# A helical minibinder against a UPF0149 family protein

A methionine lies at the centre of this site, its flexible, oily side chain projecting from a helix with acidic residues on either side. It belongs to our target, a UPF0149 family protein from a Gammaproteobacteria bacterium. The complexes described here are computer models, so every outcome is a prediction rather than a measurement.

Target sequence: MTPDYEKIQDILSYVQSPYTPEDCHGMLCAMLIVNNSLQCKRWLGEICTQNGEGESLEGDHHDTLCALYEHTKQELNDTLLNFTLLIPEEHNSLNARVTSLKKWCDGFLFGLALAGVKDLTHVPEDSMEILQDITTISQASEEEEEDEMNEVAYSDIVEYVRMGVLLINEEMHPMNRPQTIQ

Starting binder, 92 residues: MSEELERYAEIIRELRREYGDTAEFLKAVIRRFSDNPEIIEAGEEQVERLGRLGKDRRIVRVLALKFFRAVGLDEYAYELADLIIELLEEDE

Structure prediction before any mutation:
Amino acid sequence: MTPDYEKIQDILSYVQSPYTPEDCHGMLCAMLIVNNSLQCKRWLGEICTQNGEGESLEGDHHDTLCALYEHTKQELNDTLLNFTLLIPEEHNSLNARVTSLKKWCDGFLFGLALAGVKDLTHVPEDSMEILQDITTISQASEEEEEDEMNEVAYSDIVEYVRMGVLLINEEMHPMNRPQTIQ
Amino acid sequence: MSEELERYAEIIRELRREYGDTAEFLKAVIRRFSDNPEIIEAGEEQVERLGRLGKDRRIVRVLALKFFRAVGLDEYAYELADLIIELLEEDE
Repeated sequence: MTPDYEKIQDILSYVQSPYTPEDCHGMLCAMLIVNNSLQCKRWLGEICTQNGEGESLEGDHHDTLCALYEHTKQELNDTLLNFTLLIPEEHNSLNARVTSLKKWCDGFLFGLALAGVKDLTHVPEDSMEILQDITTISQASEEEEEDEMNEVAYSDIVEYVRMGVLLINEEMHPMNRPQTIQ
Repeated sequence: MSEELERYAEIIRELRREYGDTAEFLKAVIRRFSDNPEIIEAGEEQVERLGRLGKDRRIVRVLALKFFRAVGLDEYAYELADLIIELLEEDE
């Protein structure tokens, strides 16, 4: 099942969430990395916190967001590295995609804080270096609109974040260690 | 040391002597350790996507770990991934 950015966006708008799909996905990834037993309802509680004016999360909408949760959980631990960031499709302008990548990174950092990782000095060194780069990306200026460098640089940065998230997942949420042969 | 692990390690060392280019070496490891076309295709695609990230030992290690788990070598995955990194660093 492939996540549908626009469908997620419609649901978030319906419930008047303050978050975009990329915010929510980045947040979910971080929360799952810190706590692989995270329940979908905990993530839903964060992204659907409302000002009291939006529609409640019901039936099909709830199921769609939980499907995203299950899909993301599976991809983070996928052995074929099929994990992808939930950001707008390539036909969107470069500026829009860069803005969304920033939001994804902001959501990820916020999700770490929500999950209890508020001080980067307590994470493994490689993860800390990646998180520093993710912070820098979240602060990237929109002057990166030049076609020649920005399209290639954008693709490289997305790939870096994708692989960096998988590295952080490995370091902060290690699987059962293989039996050593001694 | 396990005889199985030592045999796998020697295969990887031999491939490194045969393939000096990082991408070609990693693809050779993939093809040597799997007969499954889906795993081979996915692994080679990930190697191609690396581009400049292929010089980042942290990233290559994650790729290697995931690959060895995909082919059923979970218990040796860390040691084999570390060997790959060691061999890549010897040429730097």

That methionine is Met163, and it shares its helix with Asp156, Glu159, Tyr160, Arg162, Leu166, Leu167 and Glu170. The binder's fourth helix lies against this surface, while its third reaches a target loop carrying Leu80 and Leu81. Each step makes one or more replacements in the template, meaning the best design so far.

## Opposite ends of the target's central helix

The first step combines S2G, L53E and D56E, and predicted affinity falls steeply. No reliable binding arrangement emerges. Binder Leu53 normally rests on target Glu159 and Tyr160, so a glutamate there may be repelled, though the accompanying replacements prevent a firm assignment. The starting design remains the template.

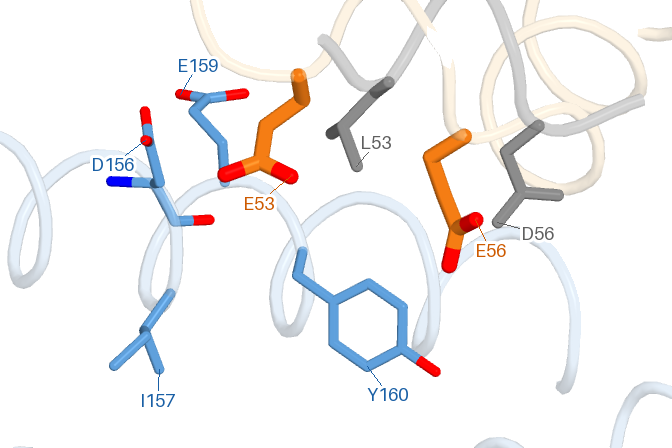
L53E and D56E near target Asp156, Glu159 and Tyr160, with old side chains in gray, new ones in orange and target residues in blue. The close-ups each come from a single predicted structure, whose polar contacts are dashed; only those that persist from model to model count as bonds in the text.

With Y78W, the modelled interface improves. The binder's tryptophan keeps the tyrosine's contact with target Arg177 but gives up its hydrogen bond to Glu170. Elsewhere, binder Arg58 and Ile59 settle against target Tyr160, and binder Lys66 bonds to the target's Leu76 backbone. The benefit may come from this broader reseating. Trp78 enters the template.

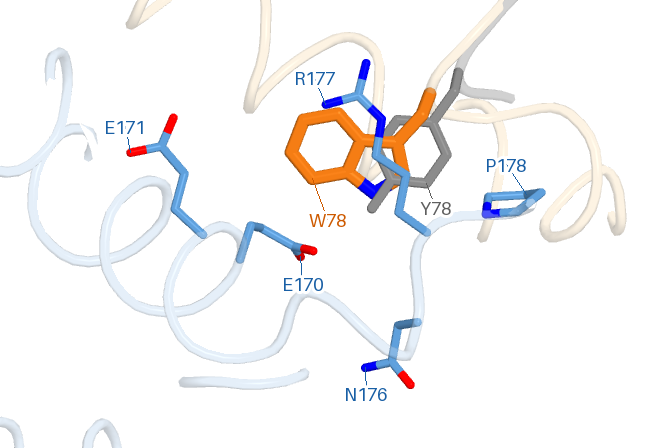
Y78W beside target Glu170, Asn176 and Arg177.

## The middle of the interface and its margins

S2P, I39R and L63D together are computed to be strongly unfavorable, and the binder can no longer be placed with confidence. In the template, Ile39 grazes target Leu80, and Leu63 grazes target Leu81 and Met163. Putting charges beside these nonpolar residues plausibly costs hydration, although no single replacement can be blamed.

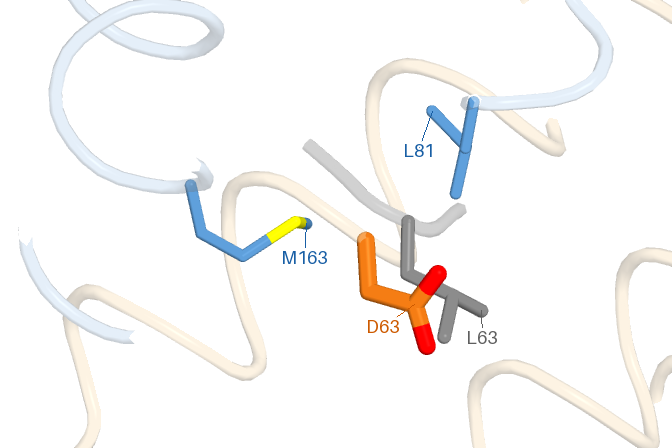
L63D with target Leu81 and Met163.

D82E is predicted to be harmful. Neither acid makes a lasting contact with the target, so there is no direct explanation. At a distance, binder Gln46 gains a hydrogen bond to the target's Leu81 backbone, but binder Arg58 and Ile59 stop pressing on target Tyr160, and binder Lys66 loses its bond to the target's Asp78 backbone. The template keeps Asp82.

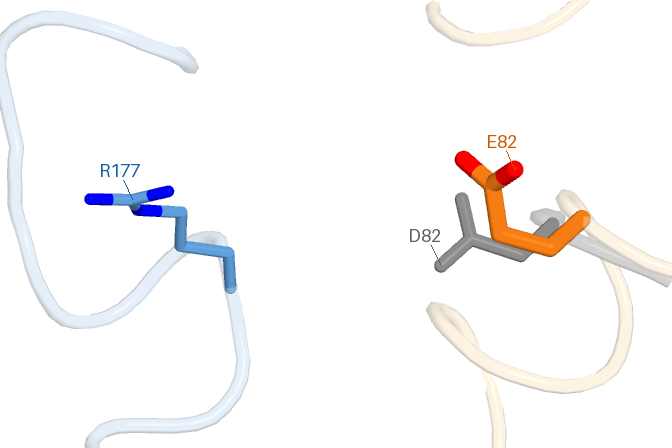
D82E with target Arg177.

## Around target Tyr160

Next come L53I, D56Y and Y76W, and the modelled interface deteriorates badly. The binder's Ile53 loses the leucine's hold on target Glu159 and Tyr160. Its new Tyr56 reaches Tyr160 as Arg58 stops lying against that ring, while Trp76 stays clear of the target. Isoleucine's branching near the backbone may suit this loop poorly, but that effect is not isolated. None is retained.

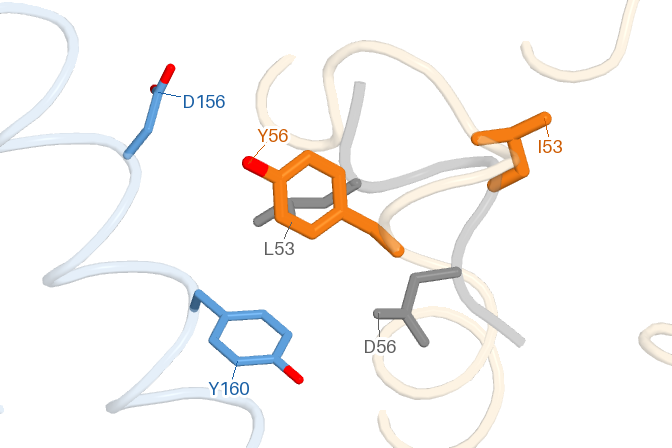
L53I and D56Y near target Asp156 and Tyr160, with the old binder superimposed on the new pose.

Predicted affinity falls with I59F. The phenylalanine touches target Tyr160 and Met163, as the isoleucine does, and extends to Ile130. Meanwhile, binder Arg58 loses its packing against Tyr160, and binder Glu38 leaves target Leu80. The ring may be bulky enough to disturb its neighbours, so the extra reach brings no net benefit. Ile59 stays.

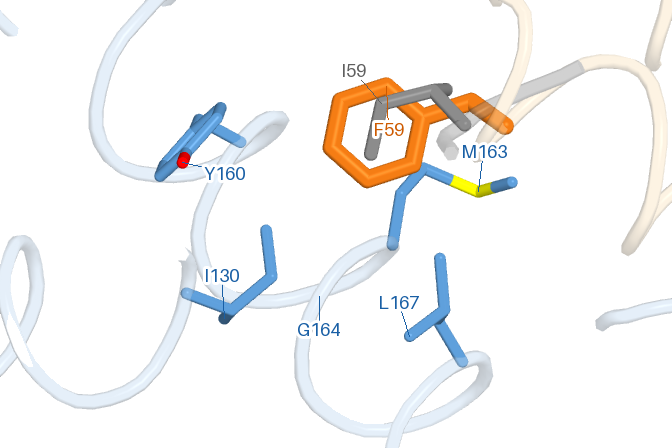
I59F among target Ile130, Tyr160, Met163 and Leu167.

## Between the target's loop and helices

The combination of M1V, Q46M and K66E is predicted to be very harmful, leaving no trustworthy pose. The template's Gln46 hydrogen-bonds to target Glu159 and Arg162. Its Lys66 bonds to the backbone of target Leu76 and Asp78 and forms a salt bridge with Glu170. Methionine cannot reproduce the glutamine's bonds, and Glu66 would face another acid, so either could contribute.

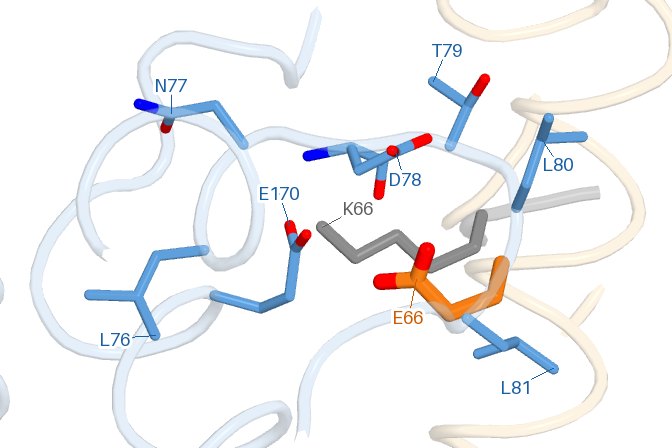
K66E with target Leu76, Asp78, Leu81 and Glu170.

Taken together, L53I, K66R and W78R are computed to be unfavorable. Binder Arg66 preserves the lysine's backbone bonds and its salt bridge to target Glu170. However, binder Ile53 keeps target Glu159 while losing Tyr160, and binder Arg78 has no stable partner where tryptophan meets target Arg177. Those losses seem the likelier causes, and the template is unchanged.

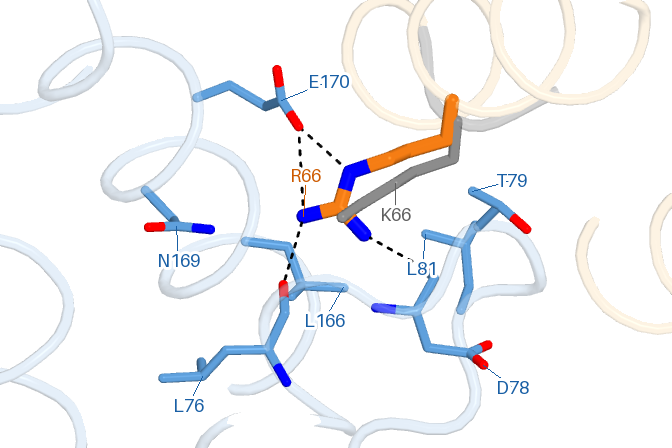
K66R with target Leu76, Asp78, Leu81 and Glu170.

R57S alone makes predicted affinity fall sharply. Binder Arg57 only brushes target Asp126, and serine makes no persistent contact, so the local change hardly explains the size of the drop. Binder Arg58 and Ile59 again lose their packing on target Tyr160. The arginine may supply longer-range attraction to this acidic surface, and it stays.

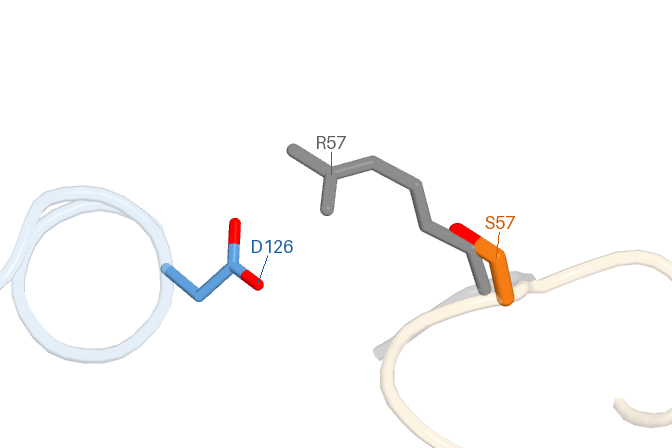
R57S near target Asp126.

With K66Y, predicted affinity rises. The binder's tyrosine keeps the bond to the target's Leu76 backbone, loses the one to Asp78, and exchanges the Glu170 salt bridge for a hydrogen bond. Its ring lies against target Asn77, Asp78, Thr79, Leu81, Leu166 and Glu170. A neutral polar group may be easier to accommodate here than a charge. Tyr66 joins the template.

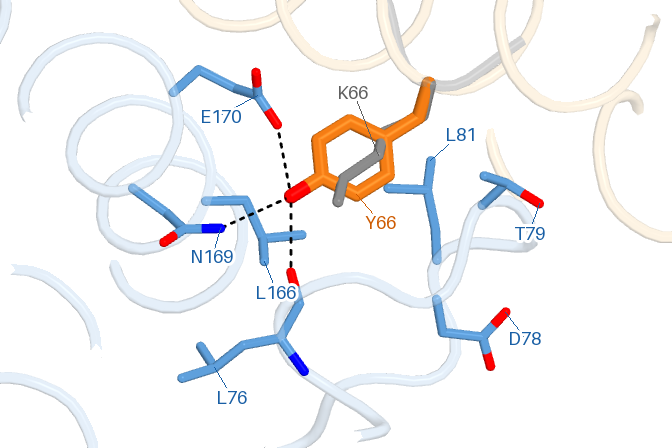
K66Y among target Leu76, Thr79, Leu81, Leu166 and Glu170.

## The flanks at target Leu80 and Met175

G43M, R69A and W78Y arrive together, and the modelled interface improves. The pose shifts, with binder Met43 and Ile39 now covering target Leu80 in place of Glu38. Binder Ala69 gives up the arginine's salt bridge to target Glu170, while the restored Tyr78 hydrogen-bonds to that glutamate and to the target's Met175 backbone.

All three are carried forward, and their contributions cannot be separated. Since tryptophan is favored in the earlier setting, the preference at position 78 may depend on its neighbours, or the other replacements may outweigh its loss.

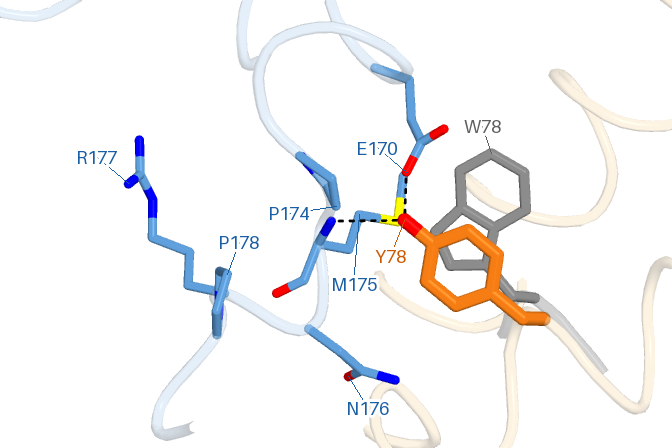
W78Y with target Glu170, Met175, Asn176 and Arg177.

## Target Met163 and the neighbouring acidic patch

The step with R52D, I59L and V62T is predicted to be helpful. Binder Leu59 touches target Tyr160 and Met163, whereas the isoleucine in this template reaches only Met163. Binder Thr62 keeps the valine's contacts with target Leu166 and Leu167 and adds Met163. Better central packing may outweigh the lost salt bridge between binder Arg52 and target Asp156. The whole set enters the template.

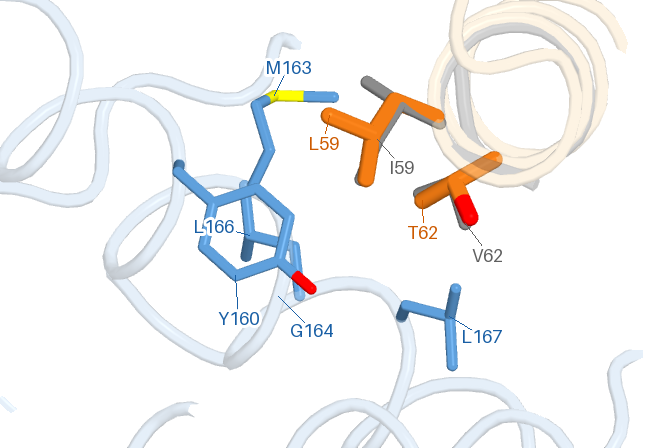
V62T and I59L against target Tyr160, Met163, Leu166 and Leu167.

With L53F, R58S and A77M, the modelled interface deteriorates. Binder Phe53 trades target Glu159 for Asp156 and Tyr160, and binder Met77 gains target Met175 and Asn176. The short Ser58 still touches target Asp126 but lacks the arginine's salt bridge to Glu129 and hydrogen bond to Tyr160. That loss is a plausible cause, and the set is dropped.

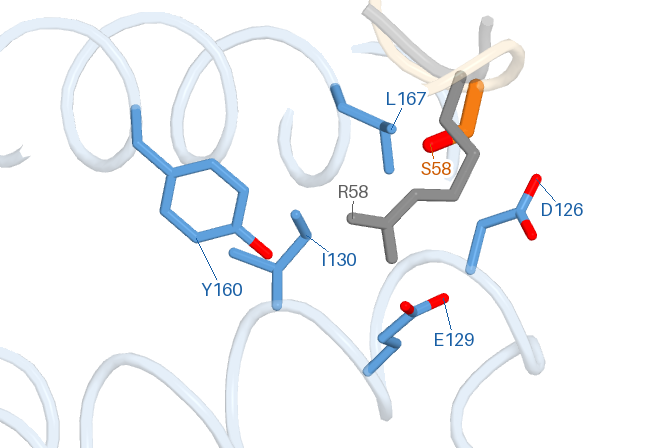
R58S near target Asp126, Glu129 and Tyr160.

R58K is predicted to be harmless, with no clear gain. The binder's lysine keeps the salt bridge to target Glu129 and lies along Asp126, Ile130 and Leu167, without the bond to Tyr160. This suggests that a long, positive side chain matters more than that particular hydrogen bond. The template retains Arg58.

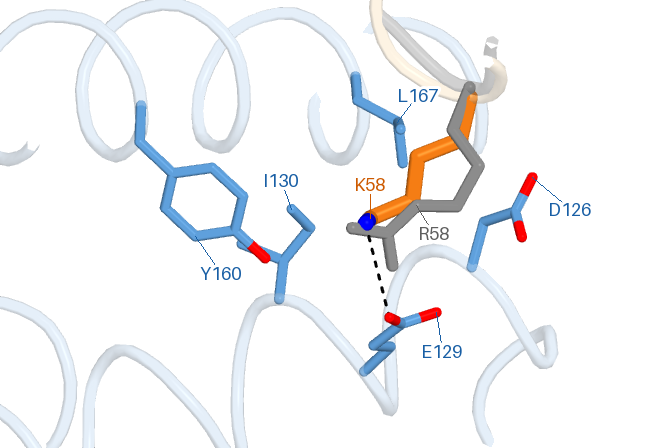
R58K with target Asp126, Glu129, Ile130 and Leu167.

## Beside target Leu81 and Glu159

A28E, K55L and L63M leave predicted affinity about level. Binder positions 28 and 55 remain out of steady contact, while Met63 leans on target Leu81. Binder Gln46 exchanges its bonds to the target's Leu80 and Leu81 backbone for contacts with Glu159 and Met163. Gains and losses may cancel, and none of the replacements is adopted.

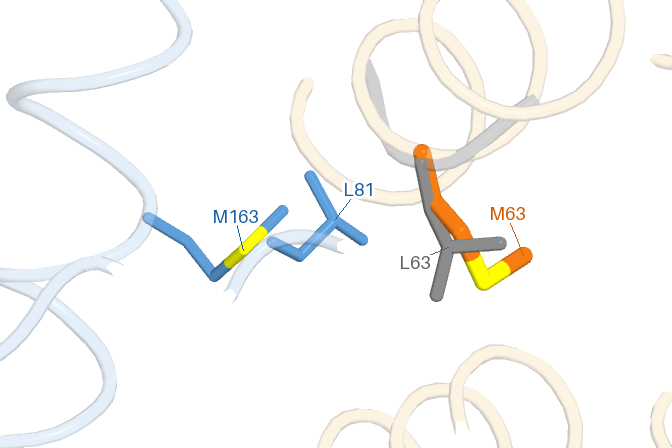
L63M beside target Leu81 and Met163.

Y66N is computed to be roughly neutral. The binder's asparagine still touches target Thr79 and Leu81 but loses the tyrosine's contacts with Leu166, Asn169, Glu170 and Met175. The contacts do not explain such tolerance, which cautions against crediting the earlier tyrosine gain to ring size alone. Both side chains are uncharged and can form hydrogen bonds. Tyr66 stays.

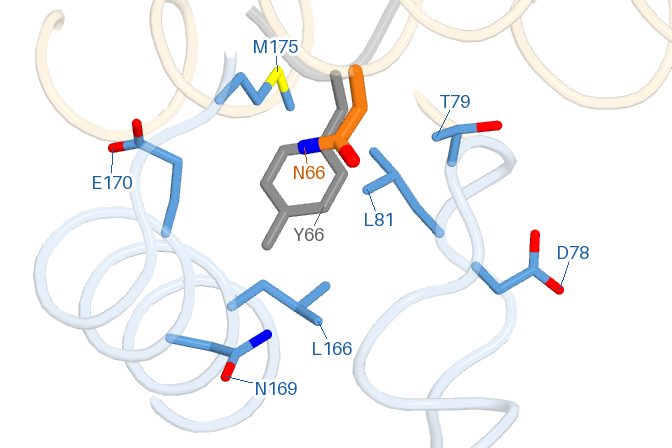
Y66N with target Thr79, Leu81, Leu166, Asn169 and Glu170.

After L53M, predicted affinity is essentially unchanged. The binder's methionine keeps the leucine's contact with target Glu159 and adds Tyr160. A flexible nonpolar side chain of similar size appears to be an adequate substitute, and the template keeps Leu53.

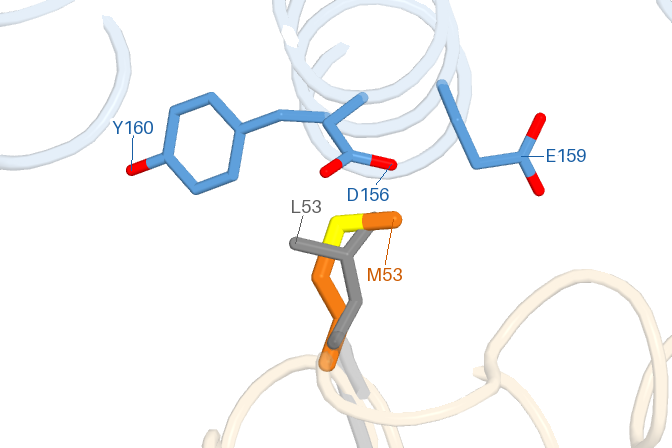
L53M near target Asp156, Glu159 and Tyr160.

## The whole interface

The best design carries G43M, R52D, I59L, V62T, K66Y and R69A, with position 78 back at its original tyrosine. Its interface is modelled with confidence and is predicted to be far better than the starting one.

Final sequence: MSEELERYAEIIRELRREYGDTAEFLKAVIRRFSDNPEIIEAMEEQVERLGDLGKDRRLVRTLALYFFAAVGLDEYAYELADLIIELLEEDE

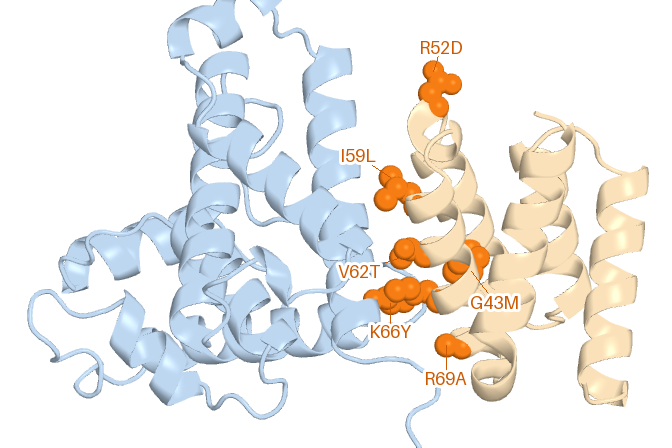
The final complex, with the target in pale blue, the binder in pale orange and side chains that differ from the start as orange spheres.

The predictions favor a binder that covers target Met163 and its neighbours with modestly sized side chains, such as Leu59 and Thr62, and surrounds target Leu80 with nonpolar ones, here Ile39, Ala42 and Met43. Between these patches, binder Gln46 supplies hydrogen bonds to the target's loop backbone and Arg162. Binder position 66 suits an uncharged polar residue, tyrosine or asparagine, while Leu65, Ala69 and Tyr78 meet the target around Glu170 and Met175.

Along the target's acidic edge, the favored binder has arginine at 57, arginine or lysine at 58, and leucine or methionine at 53, with Arg49 paired to target Glu159. Single replacements argue against phenylalanine at binder position 59, serine at 57 and glutamate at 82. With less certainty, because they come in combinations, the predictions also disfavor acids at 53, 63 and 66, isoleucine at 53, arginine at 39 or 78, and removal of the polar groups of Gln46 or Arg58.